# Nanobody variants against an Enterobacteriaceae thiol:disulfide interchange protein

The target was a thiol:disulfide interchange protein from Enterobacteriaceae.

Target sequence: MTLFLTPDGKHVISGYLYDDKGQNLSEGYFKEAIYTPLGREMWKELNDAGPLKEGADSAARKVIVFADPFCPYCKTFWSAAQPWVKAGKVQLNTLLVAFLNPKSGRYATAILNAKDPVAAWQEYELSGGKKVPRFDGVTPRETFNLLQHNQKLMDDLGASATPAIYYMNEQNELQQVVGMPDKKQLLEMFGPEP

Starting nanobody, numbered sequentially along the chain: QVQLQESGGGLVQAGGSLRLSCAASAADTSNYWLGWYRQAPGKERAAAAAASYRGYDYAADSVKGRFTISRDNAKNTVYLQMNSLKPEDTAVYYCAAWNSYGDDDDYWGQGTQVTVSS

Modelled complex:
């Protein structure tokens, strides 16, 4: 699946691109000359979005995932990643979004405003969504803006479901997996089993 | 600011059906869930069903399979089809708008009575 830049340069479309004569522009040479720099720019935006980071900064591989607190497959993916994260081979970075359940935003806010947001996210996923930090009061404006920005970034990347998973392959090309990866995809993104 | 107008409540026999509608008057509801809370006599208000702008649906366990929510984004309107009604569904049903990102600026309608007779 190929990512495309809109004419205003501010949005990305995933799919196949054809010229006005029906020629497929997405394959081969045009992918390298046009789309790879865009993928690297989007990777920078994903990193700059302020994800919850799990695992060592020294890990050889980084995987960034959009997750909604009420997404069952996000939990499955999180659990599948833990052997690599604990082995120091993968840093798993989570961008929270809030669209699956009316409570998603309050749960995300509680996690993001916990004393240790990363630990709160880990406990939330490990507990099957049963251990939500207490959060009283109105969602802080900064938290609201962060969730809105994460959602906009997910939309701009053309992902309509969670988990939406991003990583750079060995050719330094942005890869996207939407939904629970199969075993081959997990090995590609995480590397050999620890 | 979102204003919400409900319609379609009333009296119905057990086993019957009723359809509620709620029109939202706002320039942009894309960040809001639109849906329904209900409050039975002597009970706390509880969410019954909601629809996101993005086409996701939520329904409380007590109404799953019986209530169907749908949303027309072009009309800023949400519909609740209530089938196989039971006396315990008797409640005031409030249309509500909930911000998807956890902001506590929720909006509420005036409520419409649904009464299910045995």
């Amino acid at each position: 699946m190929t990512l495309f830049l809109t004419p205003d340069g501010k949005h990305v479309i995933s799919g196949y691109l054809y010229d006005d004569k029906g020629q497929n522009l997405s394959e081969g040479y045009f992918k390298e000359a046009i789309y790879t720099p865009l993928g690297r720019e989007m990777w920078k935006e994903l990193n700059d979005a302020g994800p919850l980071k799990e695992g060592a900064d020294s890990a050889a591989r980084k995987v960034i995932v959009f997750a909604d607190p009420f997404c069952p497959y996000c939990k499955t993916f999180w659990s599948a990643a833990q052997p690599w994260v604990k082995a120091g081979k993968v840093q798993l970075n989570t961008l929270l979004v809030a669209f699956l359940n009316p409570k998603s935003g309050r749960y995300a806010t509680a996690i993001l405003n916990a004393k240790d947001p990363v630990a709160a996210w880990q406990e939330y996923e490990l507990s099957g969504g049963k251990k939500v930090p207490r959060f009283d009061g109105v969602t802080p404006r900064e938290t609201f803006n962060l969730l809105q920005h994460n959602q906009k970034l997910m939309d701009d990347l053309g992902a309509s479901a969670t988990p939406a998973i991003y990583y750079m392959n060995e050719q330094n090309e942005l890869q996207q997996v939407v939904g629970m990866p199969d075993k081959k995809q997990l090995l590609e993104m995480f590397g050999p089993e620890p | 600011q979102v204003q919400l107008q409900e319609s379609g409540g009333g009296l119905v026999q057990a086993g019957g059906s009723l359809r509620l509608s709620c029109a939202a008057s706002a320039a942009d509801t894309s960040n809001y869930w639109l849906g329904w809370y209900r409050q039975a006599p002597g009970k706390e208000r509880a969410a019954a069903a909601a629809a996101s702008y993005r086409g996701y649906d939520y329904a409380a366990d007590s109404v799953k399979g019986r209530f169907t929510i749908s949303r027309d984004n072009a009309k800023n309107t949400v519909y609740l089809q209530m089938n196989s009604l039971k006396p315990e569904d008797t409640a005031v049903y409030y249309c509500a708008a909930w911000n998807s990102y956890g902001d506590d600026d929720d909006y509420w309608g005036q409520g419409t009575q649904v009464t299910v007779s045995s």

All structures and effects on binding were computational predictions about the interface, not measurements.

Trial 1. S100E, in the binder's CDR3, was predicted to be deleterious relative to the starting design, which served as the first baseline. Ser100 had only grazed the target's Ala98 and Gly105, and with glutamate there the complex could not be modelled reliably. A longer, charged side chain may have been hard to accommodate beside these small, uncharged residues. The mutation was dropped.

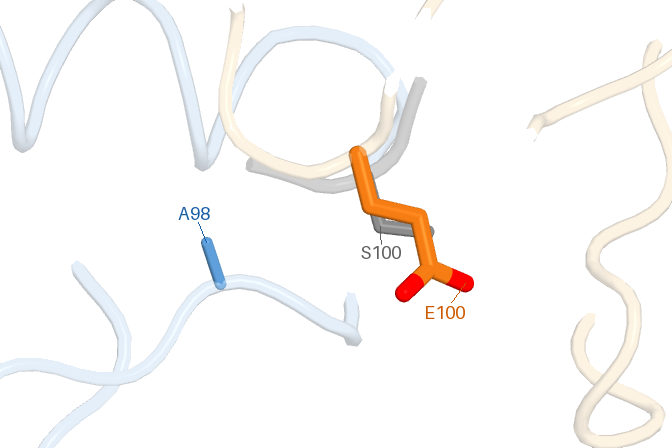
S100E beside target Ala98, with the old side chain in gray, the new one in orange and the target in blue. Here and below, any dashes link polar atoms that lie close in one sampled model; the description keeps to bonds found in a majority of the models.

Trial 2. The CDR3 pair S100D/D103E was also predicted to be deleterious. In the baseline, Ser100 lay at the edge of contact and Asp103 just brushed the target's Thr139. The variant had no dependable binding geometry, so contacts could not explain the result or assign it to either mutation. Neither was kept.

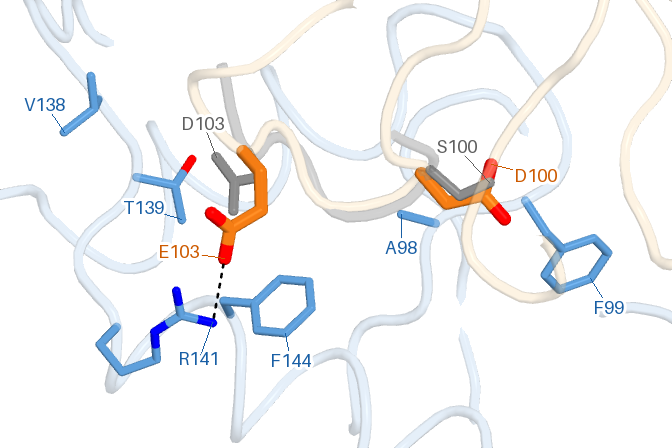
S100D/D103E with target Ala98, Phe99, Val138, Thr139, Arg141 and Phe144.

Trial 3. For A50V/Y56G in CDR2, the predicted effect was strongly deleterious. Ala50 had made only marginal contact with the target's Pro102, whereas Tyr56 had packed against target Phe99 and Leu100 and hydrogen-bonded to the backbone of target Ser160. The variant could not be placed with confidence and was discarded. Removing an aromatic ring from a hydrophobic patch was a plausible cause, although the added bulk of Val50 may have contributed.

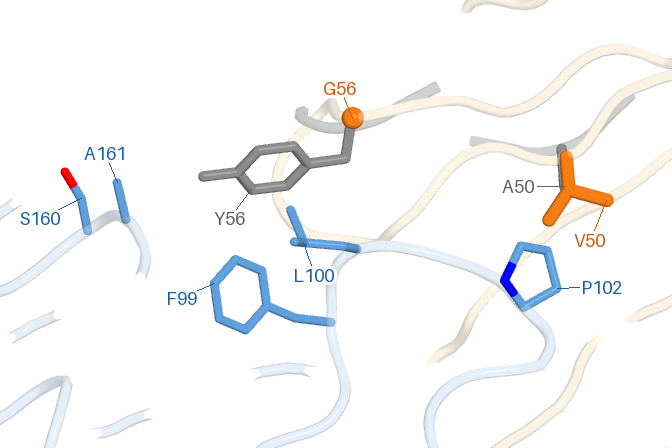
A50V/Y56G laid onto the baseline pose, with target Phe99, Leu100, Pro102 and Ser160.

Trial 4. W98E/D103E, both in CDR3, was predicted to be beneficial and became the baseline. Trp98 had lacked a consistent partner, while Glu98 rested against the target's Pro102. Glu103, one methylene longer than the aspartate that had brushed target Thr139, packed against target Phe144. Elsewhere, binder Gly102 gained a backbone-to-backbone hydrogen bond with target Thr139, and binder Asp106 gained a salt bridge with target Arg106. These changes suggested that the loop as a whole sat better on the target, but the share due to each mutation was unresolved.

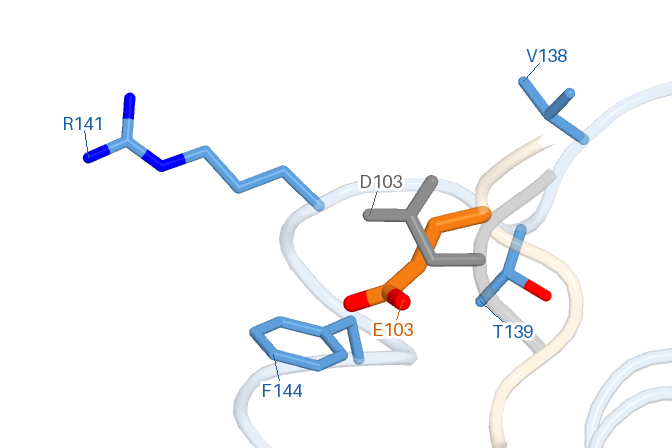
D103E with target Val138, Thr139, Arg141 and Phe144.

Trial 5. Adding G102N/D105L to CDR3 was predicted to be deleterious, and the baseline stood. Asn102 leaned on the target's Val138 but lacked the hydrogen bonds that glycine had made with target Thr139. Leu105 found no regular partner, where aspartate had lightly touched target Arg106. Binder Tyr101 left target Ala98 and Gln148 for Gly105, and binder Glu103 moved from target Phe144 to Arg106. A new hydrogen bond from the backbone of binder Asn99 to that arginine apparently did not compensate for the rearrangement.

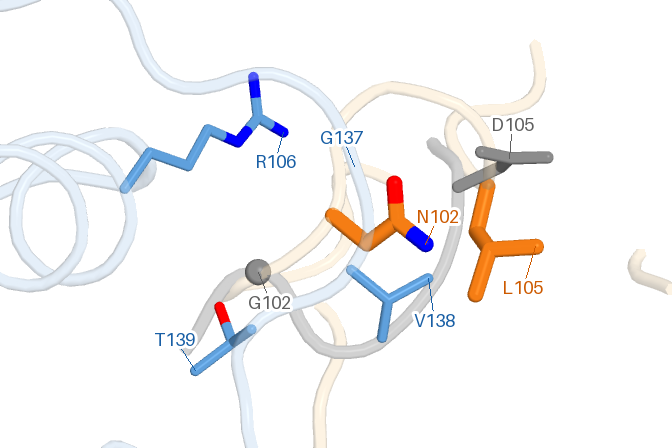
G102N/D105L with target Arg106, Gly137, Val138 and Thr139.

Trial 6. W33L/Y56I, spanning CDR1 and CDR2, was predicted to be strongly deleterious. Trp33 had covered the target loop from Phe99 to Pro102, and Tyr56 had also met target Phe99. No reliable complex emerged for the variant, which was set aside. Both replacements were hydrophobic, suggesting that at least one position needed the broad face of an aromatic ring as well as nonpolar character.

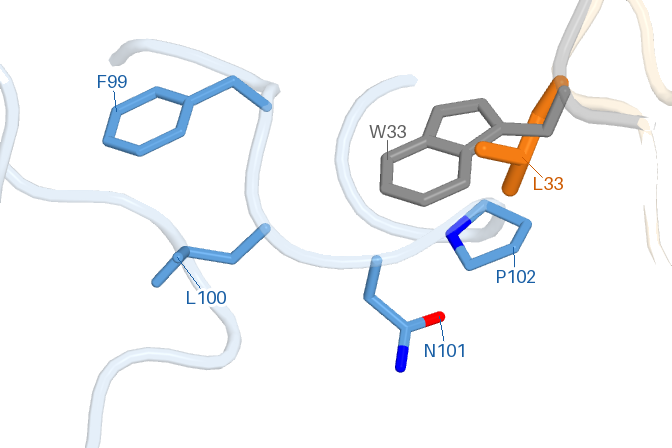
W33L laid onto the baseline pose, with target Phe99, Leu100, Asn101 and Pro102.

Trial 7. The single CDR2 mutation R54S was predicted to be beneficial and was carried forward. Arg54 had packed against the target's Gln151 and formed a salt bridge with its Asp155, while Ser54 made no lasting contact. The contacts therefore did not explain the gain. One possibility was that the salt bridge repaid too little of the cost of desolvating and ordering a long, flexible side chain.

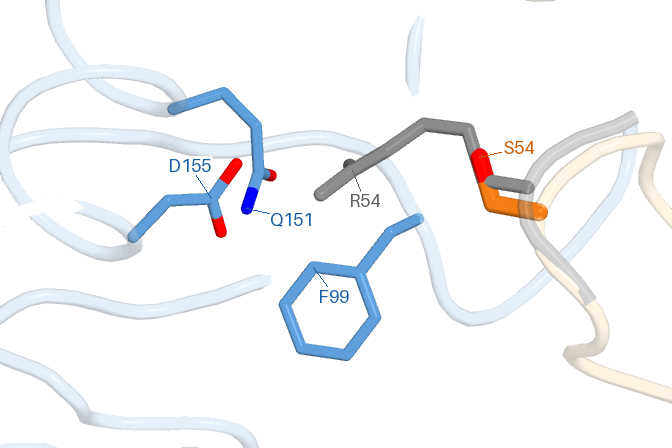
R54S with target Phe99, Gln151 and Asp155.

Trial 8. Combining CDR2 and CDR3 mutations in Y58W/S100G had a strongly deleterious predicted effect. Tyr58 had rested on the target's Pro102, and Ser100 had skimmed that proline and target Gly105. The variant's position on the target was uncertain, and it was not retained. The larger indole may have fitted poorly, or glycine may have loosened CDR3, but the trial did not separate these explanations.

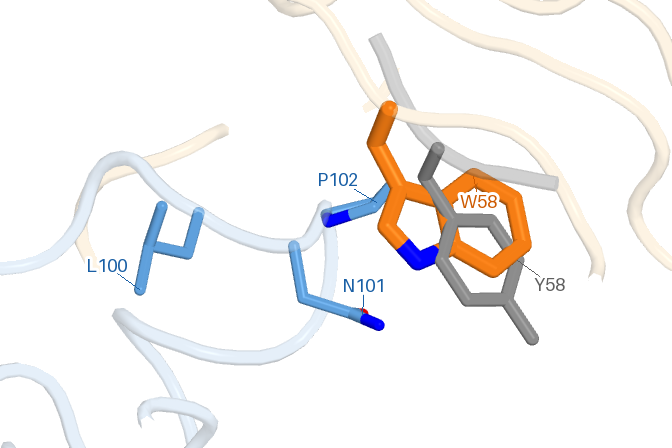
Y58W with target Leu100, Asn101 and Pro102.

Trial 9. G102E/E103L in CDR3 was predicted to be strongly deleterious and was rejected. Glu102 contacted the target's Val138 and hydrogen-bonded with its Arg106 and Thr139, but glycine's backbone-to-backbone bond with Thr139 was gone. Leu103 lay against target Arg106 instead of Phe144. Binder Tyr101 exchanged packing against target Ala98 and Gln148 for Gly105 and Thr139, binder Trp33 lost target Leu100, and binder Tyr56 gained a hydrogen bond to target Gln151. The new contacts seemed to be poor substitutes for those they displaced.

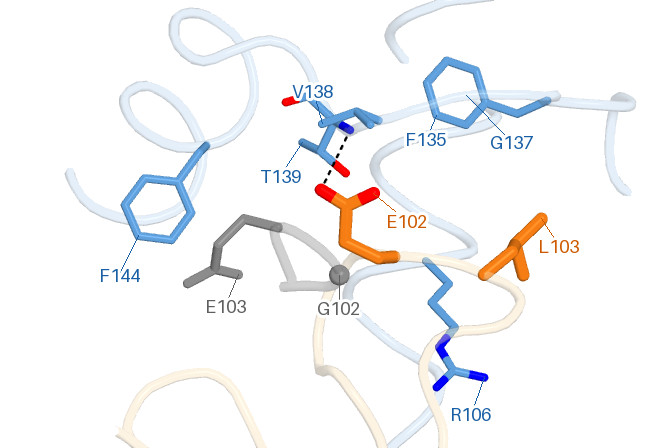
G102E/E103L with target Arg106, Val138, Thr139 and Phe144 among the residues drawn.

Trial 10. The prediction for D57T/D104E was beneficial, and both mutations joined the baseline. In CDR3, Asp104 had made only glancing contact with the target's Arg106 and Val138, whereas Glu104 hydrogen-bonded to that arginine through its own backbone. This pointed to a change in loop placement more than to direct charge pairing. In CDR2, neither Asp57 nor Thr57 consistently reached the target, although an indirect contribution remained possible.

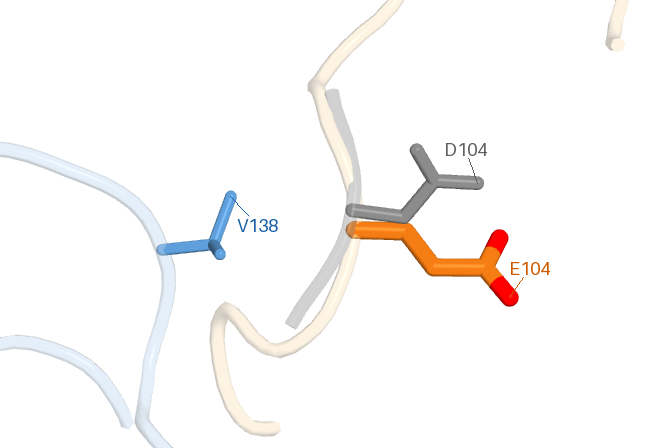
D104E with target Val138.

Trial 11. On its own, G102N was predicted to be strongly deleterious, so glycine stayed. Asn102 lost the backbone pairing with the target's Thr139 and only skirted its Arg106, Gly137 and Val138. As in trial 5, binder Tyr101 shifted from target Ala98 and Gln148 to Gly105, and binder Glu103 left target Phe144. New hydrogen bonds, from binder Tyr56 to target Gln151 and from binder Ser100 to target Arg106, did not rescue the variant. Glycine's lack of a side chain probably allowed the close approach or backbone shape that seated this part of CDR3.

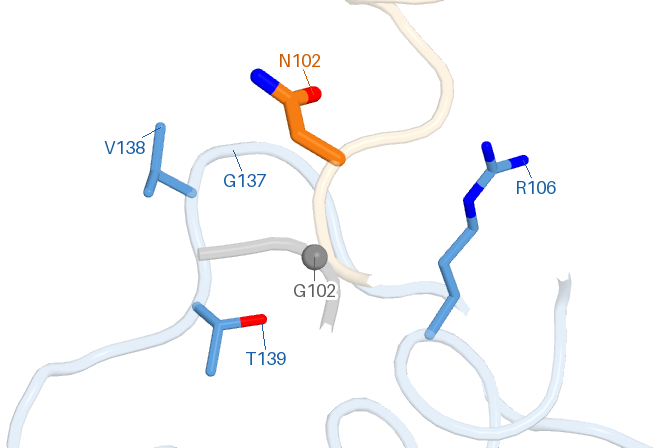
G102N with target Arg106, Gly137, Val138 and Thr139.

Trial 12. Y56P/E98R, in CDR2 and CDR3, was predicted to be strongly deleterious. In the baseline, Tyr56 contacted the target's Phe99, while Glu98 lay against target Pro102 and by now also formed a salt bridge with target Lys103. The variant yielded no trustworthy pose and was dropped. Proline removed the aromatic ring and constrained the backbone, and arginine put a positive charge at a position that had faced lysine. Either could have accounted for the loss.

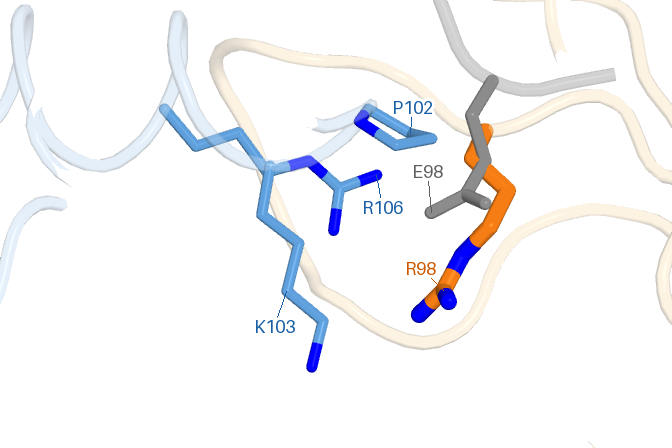
E98R with target Pro102, Lys103 and Arg106.

Trial 13. A deleterious effect was predicted for Y58F/S100H, leaving the baseline unchanged. Phe58 kept the tyrosine's contact with the target's Pro102 and added its Asn101. His100 hydrogen-bonded to the backbone of target Ala98, where serine had merely grazed target Gly105. However, the backbone of binder Glu104 lost its bond to target Arg106. That loss may have outweighed the local gains, though it could not be traced to one mutation.

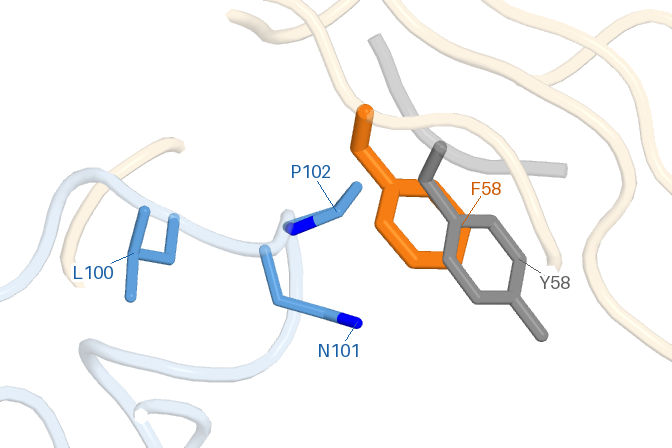
Y58F with target Leu100, Asn101 and Pro102.

Trial 14. The adjacent CDR3 mutations Y101L/G102K were predicted to be strongly deleterious and were not kept. Tyr101 had spanned the target's Ala98, Phe144, Leu147 and Gln148, with its backbone bonded to target Thr139; leucine retained only Phe144. Lys102 gave up glycine's pairing with Thr139 and scarcely reached target Arg106 and Phe135. Binder Trp33, Tyr37 and Glu103 also lost contacts with target Leu100, Lys103 and Phe144, respectively, although binder Tyr56 gained a hydrogen bond to target Gln151. Because replacing Gly102 alone had already been costly, the price of losing the tyrosine remained uncertain.

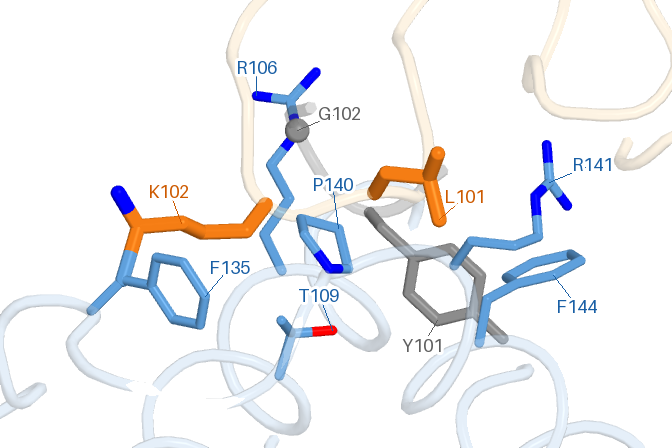
Y101L/G102K, with the old binder laid onto the new pose, beside target Arg106, Thr109, Phe135, Pro140, Arg141 and Phe144.

Trial 15. W33F in CDR1 was predicted to be strongly deleterious. Phenylalanine still met the target's Asn101 and Pro102 but no longer reached its Leu100, and the backbone of binder Asn99 lost its hydrogen bond to target Arg106. Aromatic character alone thus appeared insufficient, and the full width of the indole was probably needed to cover this target loop. Trp33 was retained.

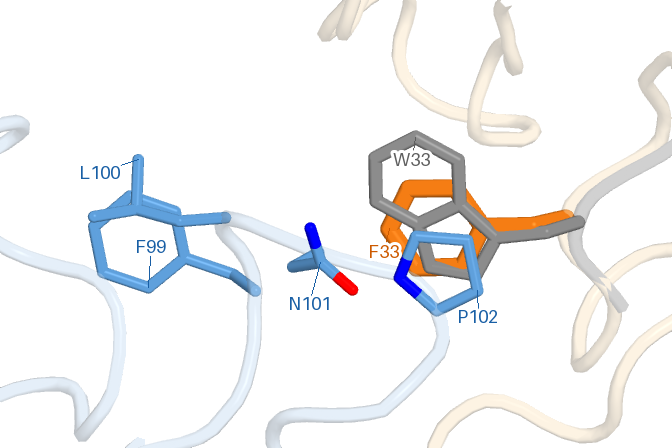
W33F with target Phe99, Leu100, Asn101 and Pro102.

Trial 16. For Y56E in CDR2, the prediction was strongly deleterious. Tyrosine had lain against the target's Phe99, and the glutamate variant could not be positioned reliably. A carboxylate was presumably a poor partner for that nonpolar ring. Loss of aromatic packing also fitted the paired trials that put glycine, isoleucine or proline here, and Tyr56 stayed in the baseline.

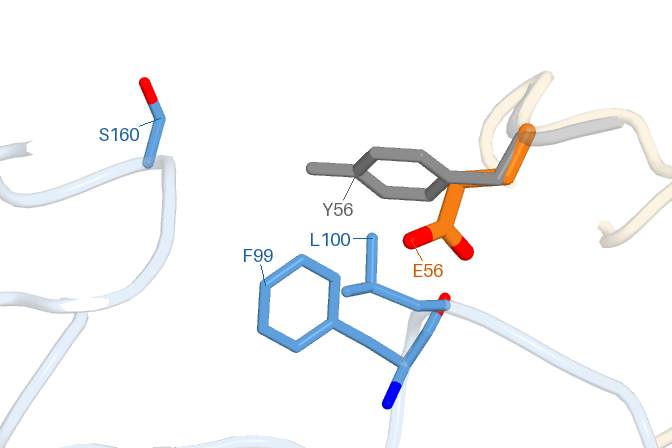
Y56E laid onto the baseline pose, with target Phe99, Leu100 and Ser160.

Trial 17. N99D in CDR3 was predicted to be deleterious and was not adopted. The backbone of Asn99 had hydrogen-bonded to the target's Arg106, whereas Asp99 only brushed target Pro102. Binder Glu104 also lost its bond to that arginine, and binder Tyr101 lost target Gln148, although binder Glu103 gained a salt bridge with target Arg141. Since the two side chains were similar in size, the extra negative charge may have reshaped an already acidic loop.

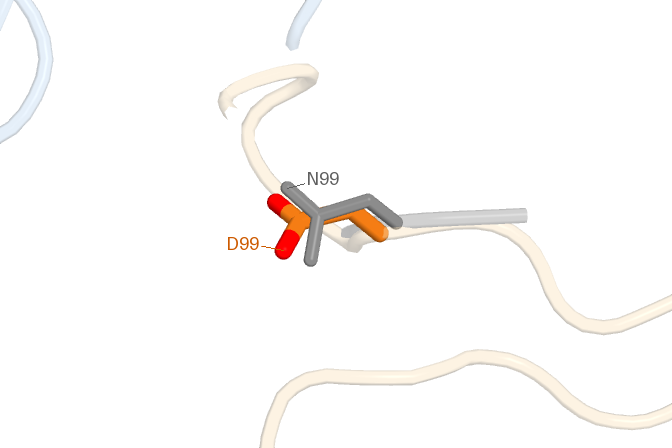
N99D, with no target residue close enough to be drawn.

The best design overall was the baseline established in trial 10. It carried R54S/D57T/W98E/D103E/D104E, had a confidently modelled interface and was predicted to be far better than the starting nanobody.

Final sequence: QVQLQESGGGLVQAGGSLRLSCAASAADTSNYWLGWYRQAPGKERAAAAAASYSGYTYAADSVKGRFTISRDNAKNTVYLQMNSLKPEDTAVYYCAAENSYGEEDDYWGQGTQVTVSS

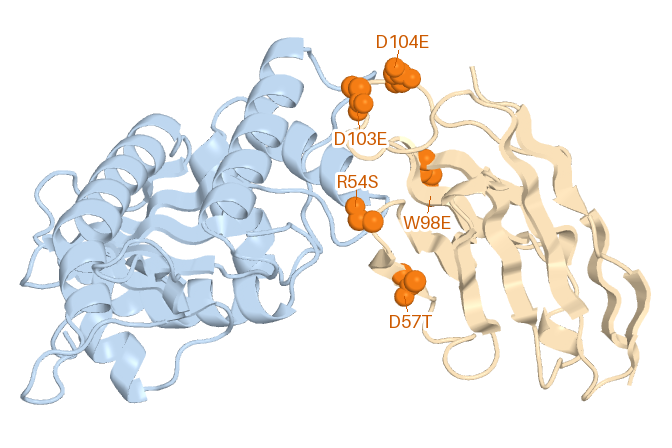
The whole final complex, with the target in pale blue, the binder in pale orange and side chains that differ from the start as orange spheres.

Taken together, the predictions favored aromatic cover for the target loop from Phe99 to Pro102. On the binder, this meant tryptophan at position 33, tyrosine at 56 against target Phe99, and tyrosine at 58 against target Pro102. Single mutations supported the first two, while position 58 was changed only in pairs.

In CDR3, the favored arrangement had binder Tyr101 bridging target Ala98 and the helix bearing Phe144, Leu147 and Gln148. Next to it, binder Gly102 paired with the backbone of target Thr139, and binder Glu103 lay against target Phe144. The target's basic residues were met by acidic and polar groups: Lys103 by binder Glu98 and framework Tyr37, and Arg106 by binder Asp106 and the backbones of Asn99 and Glu104. Serine was preferred to arginine at binder position 54, and no variant that replaced binder Ser100 improved on it.

The predictions argued against shrinking binder Trp33, removing the ring at position 56, placing a side chain at 102, or adding negative charge at 99 or 100. They also disfavored gaining a new hydrogen bond or salt bridge at the expense of CDR3's existing backbone bonds to target Thr139 and Arg106.